Redesigning a minibinder against 7,8-dihydroneopterin aldolase

The surface this binder covers on 7,8-dihydroneopterin aldolase, a folate biosynthesis enzyme here from Alphaproteobacteria, has two main parts: an extended stretch near the N-terminus, and a patch of strands and loop near the C-terminus. The binder has 67 residues and meets them with two strands and two helices.

Target sequence: MKSSGPSELGVVMRPGHMIRRPTRPSATRTDKPSSTKAVSTRIFVKSLMVEAECGVYAHEKGRRRPLVVDLEVEIDPAVRVGSDALAETVDYDALVAHVRAVASGEHLHLIETFAEKVCEAVLGDARIVKVKLRVEKPGAVPGAACSGVELERTR

Starting binder: GYEIPVVYRDSRGLLRRFFISSPTSDPLEMVELGRRYALRRFRGNPRLMAQARRAFRRLREEVERAQ

Here is the predicted structure of the unmutated complex.
């Protein structure tokens, strides 16, 4: 079977994750609501800090620690809202609530599991067609600012 | 600073990804940090540990040539 992506482990080195991620471009571009061009709406939750119990070491059990979450969702272009009603759009507070619900749960050994659970919860909303998630675990590696996972799911 | 995304296939064949990020300005130090983390992460999985050793060896060589 041919699958996308590498068959063996791959690594690259790149510039560190920039603090100056373009948060301004997440502001709605001035696209017309009834445009015949498909417009992909993206909603960002940036630098959300949550306290979660995670890790495989004994000293980590029973102890909550900060995780930093960046979450981006892409809304199905076919979903066109005819009004400015919050109930007709993806709710930013609901996205944050998903992250916090997973963070408040049982101890997780791997932050990948945390990320997968968040992704599953977010994709429960059929209007969402893509999720990008980055979870940082500050101070996990001596000499490094953080370690973490990035997860991308397309419906 | 530098970041090293690591992309690999888990035991079920699913594509997985994690990264290590550091403010260091020393790219060889960054390679070593990434290597140590990946090997620790894959402890108990000899196949992924071997893949990680090979991948980071190549990355180190690339960094050395660029200097």
């Amino acid at each position: 079977m041919k699958s996308s992506g590498p068959s063996e482990l791959g690594v690259v080195m790149r510039p560190g994750h920039m603090i100056r991620r373009p948060t301004r471009p997440s502001a709605t571009r001035t696209d017309k609501p009834s445009s015949t061009k498909a417009v992909s709406t993206r909603i960002f939750v940036k630098s959300l800090m949550v306290e979660a119990e995670c890790g495989v070491y004994a000293h980590e059990k029973g102890r909550r620690r900060p995780l930093v979450v960046d979450l981006e969702v892409e809304i199905d272009p076919a979903v066109r809202v005819g009004s400015d009603a919050l109930a007709e759009t993806v709710d930013y507070d609901a996205l944050v609530a998903h992250v916090r619900a997973v963070a408040s749960g049982e101890h997780l050994h791997l932050i990948e599991t945390f990320a997968e659970k968040v992704c599953e919860a977010v994709l429960g909303d059929a209007r969402i067609v893509k999720v990008k998630l980055r979870v940082e675990k500050p101070g996990a590696v001596p000499g490094a600012a953080c370690s973490g996972v990035e997860l991308e799911r397309t419906r | 600073g530098y970041e090293i995304p690591v992309v690999y296939r888990d035991s079920r064949g699913l594509l997985r990804r994690f990264f290590i990020s550091s403010p260091t300005s020393d790219p060889l130090e960054m390679v070593e940090l990434g290597r140590r983390y990946a090997l620790r992460r894959f402890r108990g999985n000899p196949r992924l540990m071997a893949q990680a050793r090979r991948a980071f060896r190549r990355l180190r060589e690339e960094v050395e040539r660029a200097q």

All structures and binding effects here are computed predictions, not laboratory measurements. Each round changes the current lead, the best binder so far, which at first is the starting design.

Problem: In round 1, is P23R predicted to enhance affinity, reduce it or leave it alone?

Solution: Predicted affinity stays about the same, so the lead stands. The binder's loop residue P23 rests against target A145, whereas arginine only grazes target I19. Binder F18 also loses its contact with target V149, at no apparent net cost.

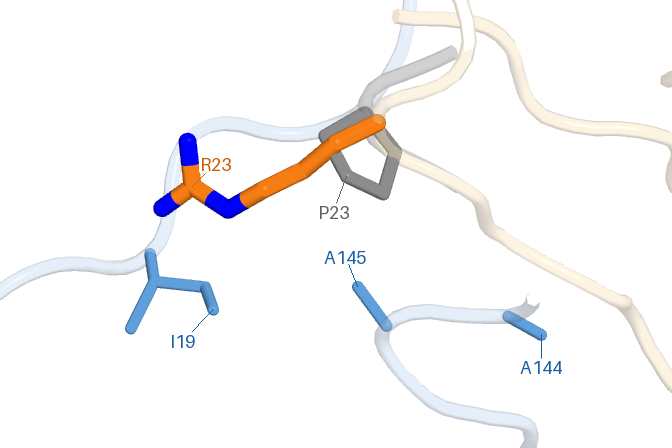
P23R near target I19, A144 and A145, with the old side chain gray, the new one orange and target residues blue. Only one of the repeated predictions is pictured each time, with dashes for its possible hydrogen bonds; a bond that most other predictions lack is treated as absent in the text.

Problem: Which label fits round 2, E3Y+F42W+A55Y: beneficial, detrimental or neutral?

Solution: Detrimental, by prediction, and the changes are dropped. Binder E3 forms salt bridges with target R14 and R134, while binder F42 and A55 lie against target L9 and V11. The variant has no reliable pose. Lost charge pairing or crowding by larger rings could be responsible.

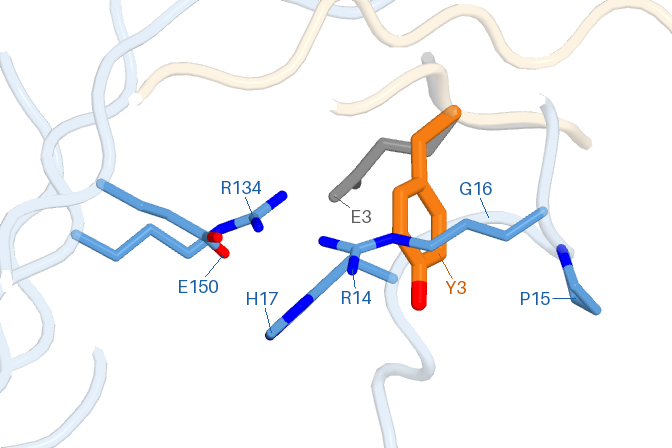
E3Y, laid onto the earlier pose, near target R14, R134 and E150.

Problem: Does binding survive L14R intact in round 3?

Solution: Yes, predicted binding is about level, and the lead stays. Binder L14, on the second strand, has no steady partner, while arginine pairs with target D93. The pose shifts: binder E3 and F19 reach target R42, and binder R16 meets target Y92. Salt bridges to target R134 and E116 disappear, so gains and losses may cancel.

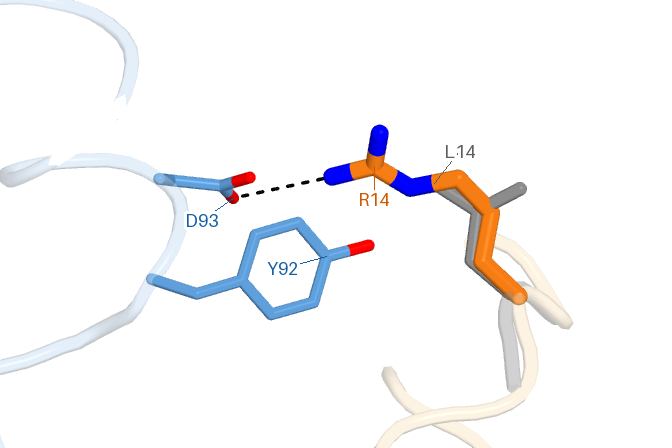
L14R beside target Y92 and D93, with the old binder laid onto the new pose.

Problem: Is Y2D, in round 4, affinity-enhancing, affinity-reducing or affinity-neutral?

Solution: Affinity-reducing in the prediction, so tyrosine stays. Binder Y2 opens the first strand and leans on target M13. The variant cannot be placed with confidence, but a short, charged aspartate is probably a poor partner for greasy methionine.

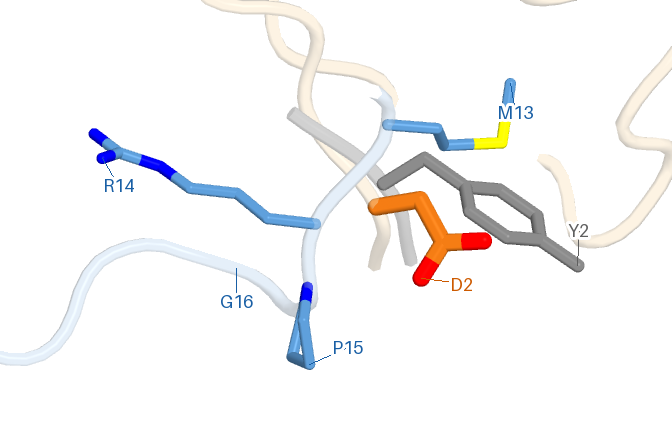
Y2D with target M13, R14, P15 and G16.

Problem: Is R41F beneficial, detrimental or neutral in round 5?

Solution: It is computed to be detrimental and is set aside. Binder R41, on the first helix, makes a salt bridge with target E112. Phenylalanine has no charge to offer, a likely reason for the decline, although its own contacts are uncertain.

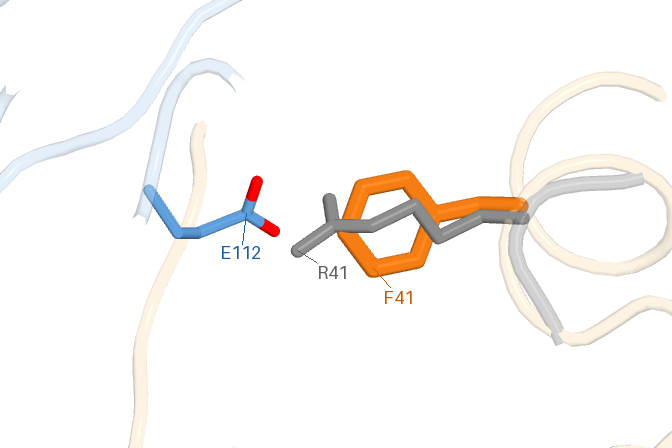
R41F, laid onto the earlier pose, near target E112.

Problem: In round 6, does binding come through F19Y+Y37F intact?

Solution: No, it is predicted to weaken, and the lead holds. Binder F19, on the second strand, nestles among target R134, E136 and G148 to E150. Binder Y37 touches target V141 and hydrogen-bonds to target S147. One change adds a hydroxyl at a close-packed site and the other removes one. Without a trustworthy pose, either could be the cause.

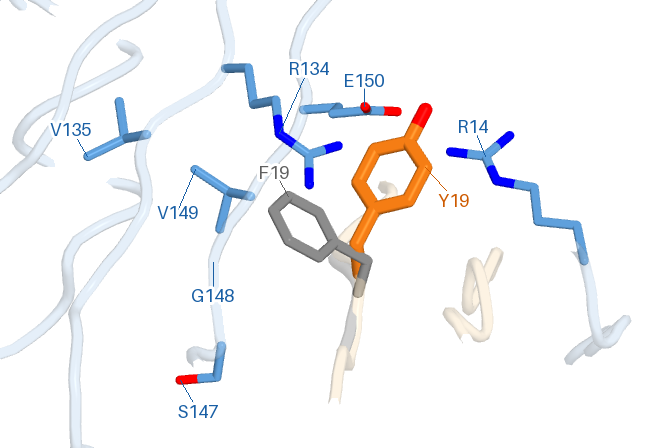
F19Y, laid onto the earlier pose, near target R134 and S147 to E150.

Problem: Does A52M, in round 7, raise affinity, lower it or neither?

Solution: It lowers predicted affinity and is discarded. Binder A52, on the second helix, only brushes target L9. Methionine may be too long for the space, but no dependable pose emerges, and so faint an original contact explains little.

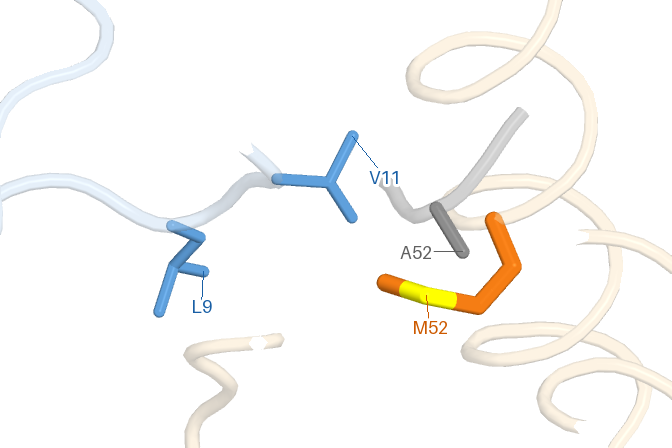
A52M beside target L9 and V11.

Problem: How should round 8, L33K+R40A, be labelled: beneficial, detrimental or neutral?

Solution: Detrimental as modelled, so neither change is kept. On the binder's first helix, L33 covers target G143, and R40 both rests on and hydrogen-bonds to target Y57. The variant's placement is unclear. Lysine puts charge into a packing contact and alanine lacks arginine's reach, so both are suspects.

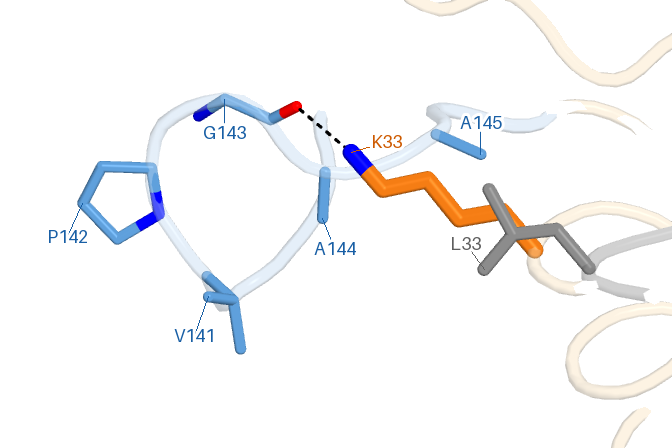
L33K beside target V141 to A145.

Problem: Does binding survive round 9, A55F+L59R, intact?

Solution: No, modelled binding weakens, and the lead is unchanged. Binder A55 and L59 both press on target V11 from the second helix. The new contacts are unresolved, but a bulky ring and a charge plausibly fit badly around a small nonpolar valine.

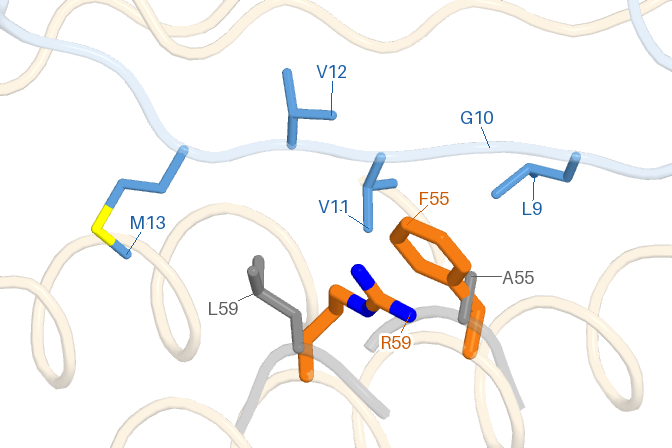
A55F+L59R, laid onto the earlier pose, along target L9 to M13.

Problem: Is round 10, F19R+F56M, affinity-enhancing, affinity-reducing or affinity-neutral?

Solution: The prediction is affinity-reducing, and both phenylalanines stay. Binder F19 spreads across the target's C-terminal strands, and binder F56 meets target V11. No convincing pose is found. Flexible chains may pack less well than the rings, and arginine could repel target R134, but these effects cannot be separated.

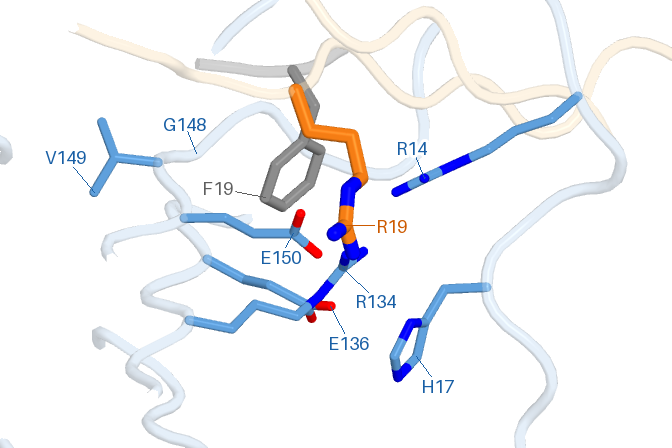
F19R, laid onto the earlier pose, near target R134, E136 and G148 to E150.

Problem: In round 11, is S21M beneficial, detrimental or neutral?

Solution: Neutral in the prediction, so it is not adopted. Binder S21, on the second strand, makes backbone hydrogen bonds with target A145 and C146. Methionine preserves them and adds packing against target G16, H17 and C146. Binder V31 gains target M13, while binder F18 leaves target V149. The extra contact brings no clear benefit.

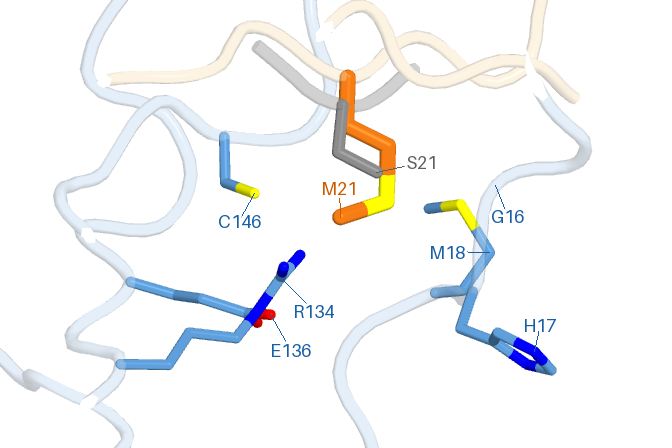
S21M with target G16, H17 and C146.

Problem: Does binding withstand S22R+L33V in round 12?

Solution: Yes, it is predicted to be much the same, and the lead remains. Binder S22 hydrogen-bonds to the backbone of target G143 and touches target A144, whereas arginine lies against target A145. Shortening binder L33 trades its contact with target G143 for a faint one with A145, and binder L59 picks up target V12. The contacts along this target loop seem adaptable.

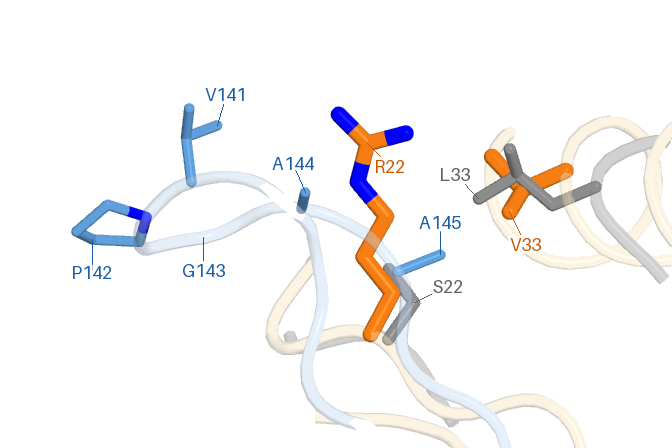
S22R+L33V beside target V141 to A145.

Problem: In round 13, does S21V+P23R enhance affinity, reduce it or leave it alone?

Solution: It greatly enhances predicted affinity, and this variant becomes the current lead. Binder V21 retains the backbone bonds to target A145 and C146 and adds packing against C146. Binder R23 only skims target I19 and A145. Neighbouring binder I20 now settles against target V141 and A144. As in round 11, binder V31 gains target M13 and binder F18 loses target V149.

Since P23R alone is neutral, valine appears to be the deciding change, either by itself or in cooperation with arginine. Hydrophobicity alone is an unlikely explanation, given the neutral S21M. Valine branches close to the backbone and favors strand geometry, so it may steady this end of the strand.

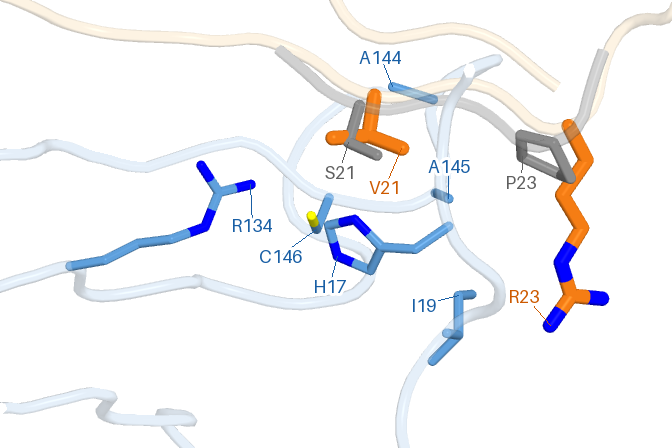
S21V+P23R with target I19, A144, A145 and C146.

Problem: Which label suits round 14, E3Q+R40Q: beneficial, detrimental or neutral?

Solution: Strongly detrimental, by prediction, so the round 13 lead stays. Binder Q3 keeps the backbone bond to target R14 and hydrogen-bonds to target R134, but glutamate's salt bridges to both are gone. So is the bridge from binder R16 to target E116. Binder position 40 is marginal in this lead, grazing target V141 before the change and Y57 after. Lost charge pairing is the likelier cause, despite relief from the like charge of target E150, though neither change is tested alone.

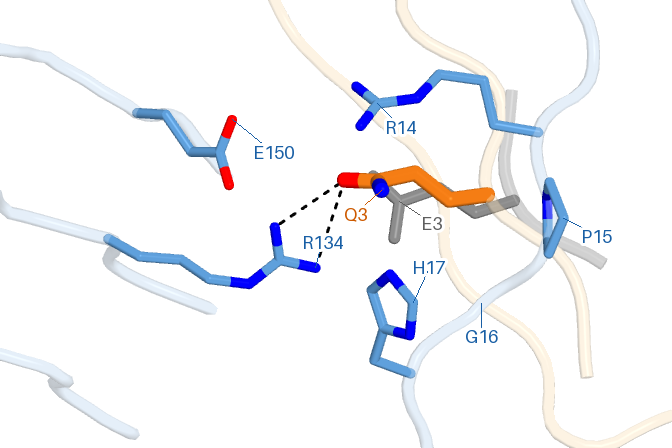
E3Q with target R14, R134 and E150.

Problem: Does binding survive V7S+M30A+Y37H intact in round 15?

Solution: Yes, and it is predicted to improve, so all three changes join the lead. Binder S7 keeps valine's backbone bond to target G10. On the binder's first helix, A30 and H37 retain only a trace of the earlier packing on target M13, V141 and S147.

Elsewhere, binder P5 gains a backbone bond to target V12, and binder R23 bonds to the backbone of target G143 and A144. Binder R9 loses its bonds to target G5 and P6, as binder S22 does to target G143. Smaller helix side chains may let the strands seat better, but no single change can take the credit.

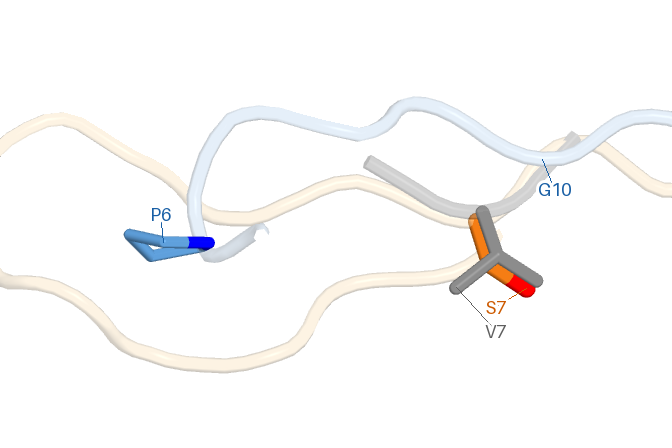
V7S beside target P6 and G10.

Problem: Is P5T, in round 16, affinity-enhancing, affinity-reducing or affinity-neutral?

Solution: Affinity-enhancing as modelled, and it is carried forward. Binder T5 keeps the backbone bond to target V12 but gives up proline's packing there. Binder Y2 gains target P15, and binder I20 gains target S147. Binder V6 loses target V11, binder R17 its salt bridge to target E150, and binder R23 its backbone bond to target G143.

These mixed shifts do not explain the gain by themselves. Proline lacks a backbone NH and disrupts strands, while threonine suits them, so a more regular first strand is a reasonable inference.

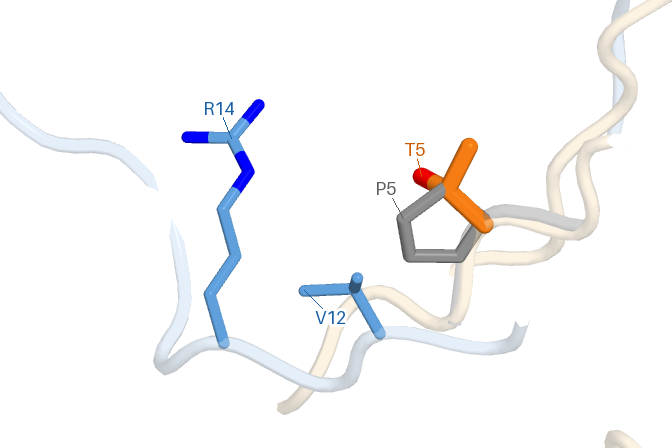
P5T beside target V12 and R14.

Problem: Is I20L+L59I beneficial, detrimental or neutral in round 17?

Solution: The computed effect is neutral, and the lead stands. Binder L20 still meets target A144 and S147 but loses V141, while position 59 moves from target M13 to V11. Binder R23 and L33 gain contact with target G143, and binder V21 stops packing against target A145. These similar nonpolar side chains seem simply to redistribute the contacts.

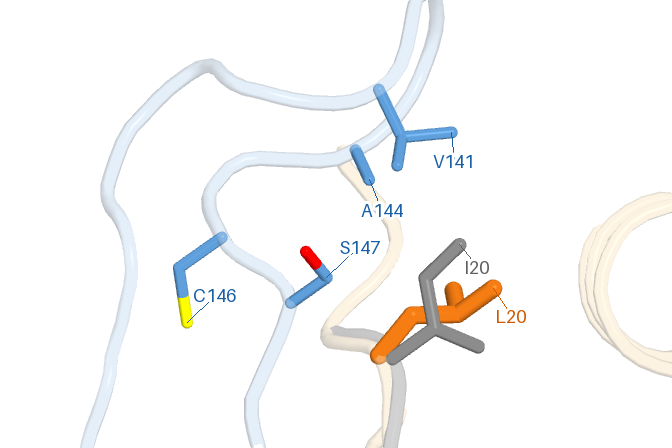
I20L with target V141, A144, C146 and S147.

Problem: In round 18, does binding come through F19Y+R41K intact?

Solution: No, it is expected to weaken, and the pair is dropped. Binder K41 preserves the salt bridge to target E112. Binder Y19 keeps most of phenylalanine's contacts and adds a hydrogen bond to target R134, but loses its packing on target E136. F19Y also features in the decline of round 6, which casts suspicion on the hydroxyl without isolating it.

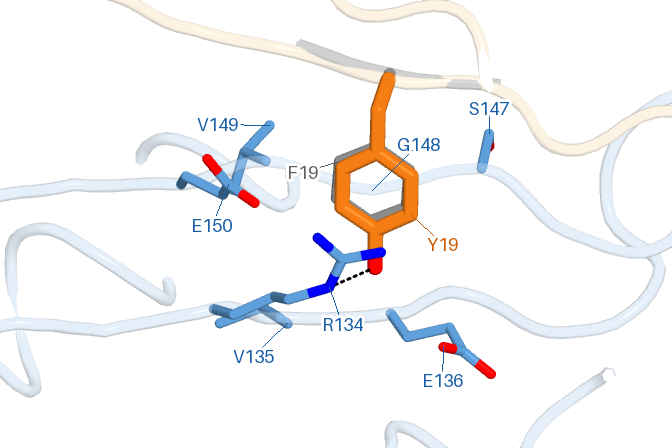
F19Y with target R134, E136 and S147 to E150.

The best design overall is the round 16 lead, P5T+V7S+S21V+P23R+M30A+Y37H. It is predicted to bind far better than the start, and its interface is modelled with confidence.

Final binder: GYEITVSYRDSRGLLRRFFIVSRTSDPLEAVELGRRHALRRFRGNPRLMAQARRAFRRLREEVERAQ

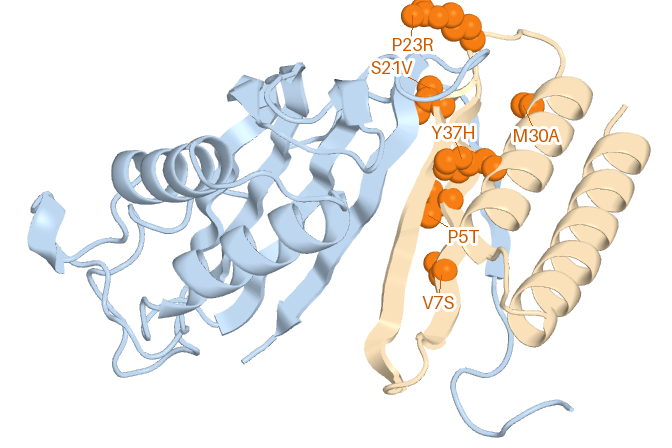
The final complex, with the target pale blue, the binder pale orange and side chains that differ from the start as orange spheres.

For this target, the predictions favor a binder that pairs backbone to backbone along both parts of the site. Binder positions 3, 5 and 7 bond to target R14, V12 and G10, while binder positions 17, 19 and 21 bond to target E150, G148, C146 and A145. Branched, strand-forming residues appear to help, with threonine at binder position 5 and valine at 21, the latter tested only alongside R23.

They also favor well-fitted nonpolar packing. Binder F19 and I20 cover the C-terminal patch, while binder Y2, I4, V6, Y8, V31, F42, A55, F56 and L59 surround target L9, V11 and M13. Complementary charges complete the interface: glutamate at binder position 3 for target R14 and R134, and positive side chains at binder positions 16, 41 and 54 for target E116, E112 and E8. Binder positions 14, 22 and 23 look tolerant, and 30 and 37 can be smaller, at least alongside S7.

The clearest things to avoid in the binder are aspartate at position 2, phenylalanine at 41 and methionine at 52. With less certainty, because the changes come in groups, the predictions also discourage removing the charge of E3, replacing F19, putting larger rings at 42 and 55, and adding positive charge at 33 or 59.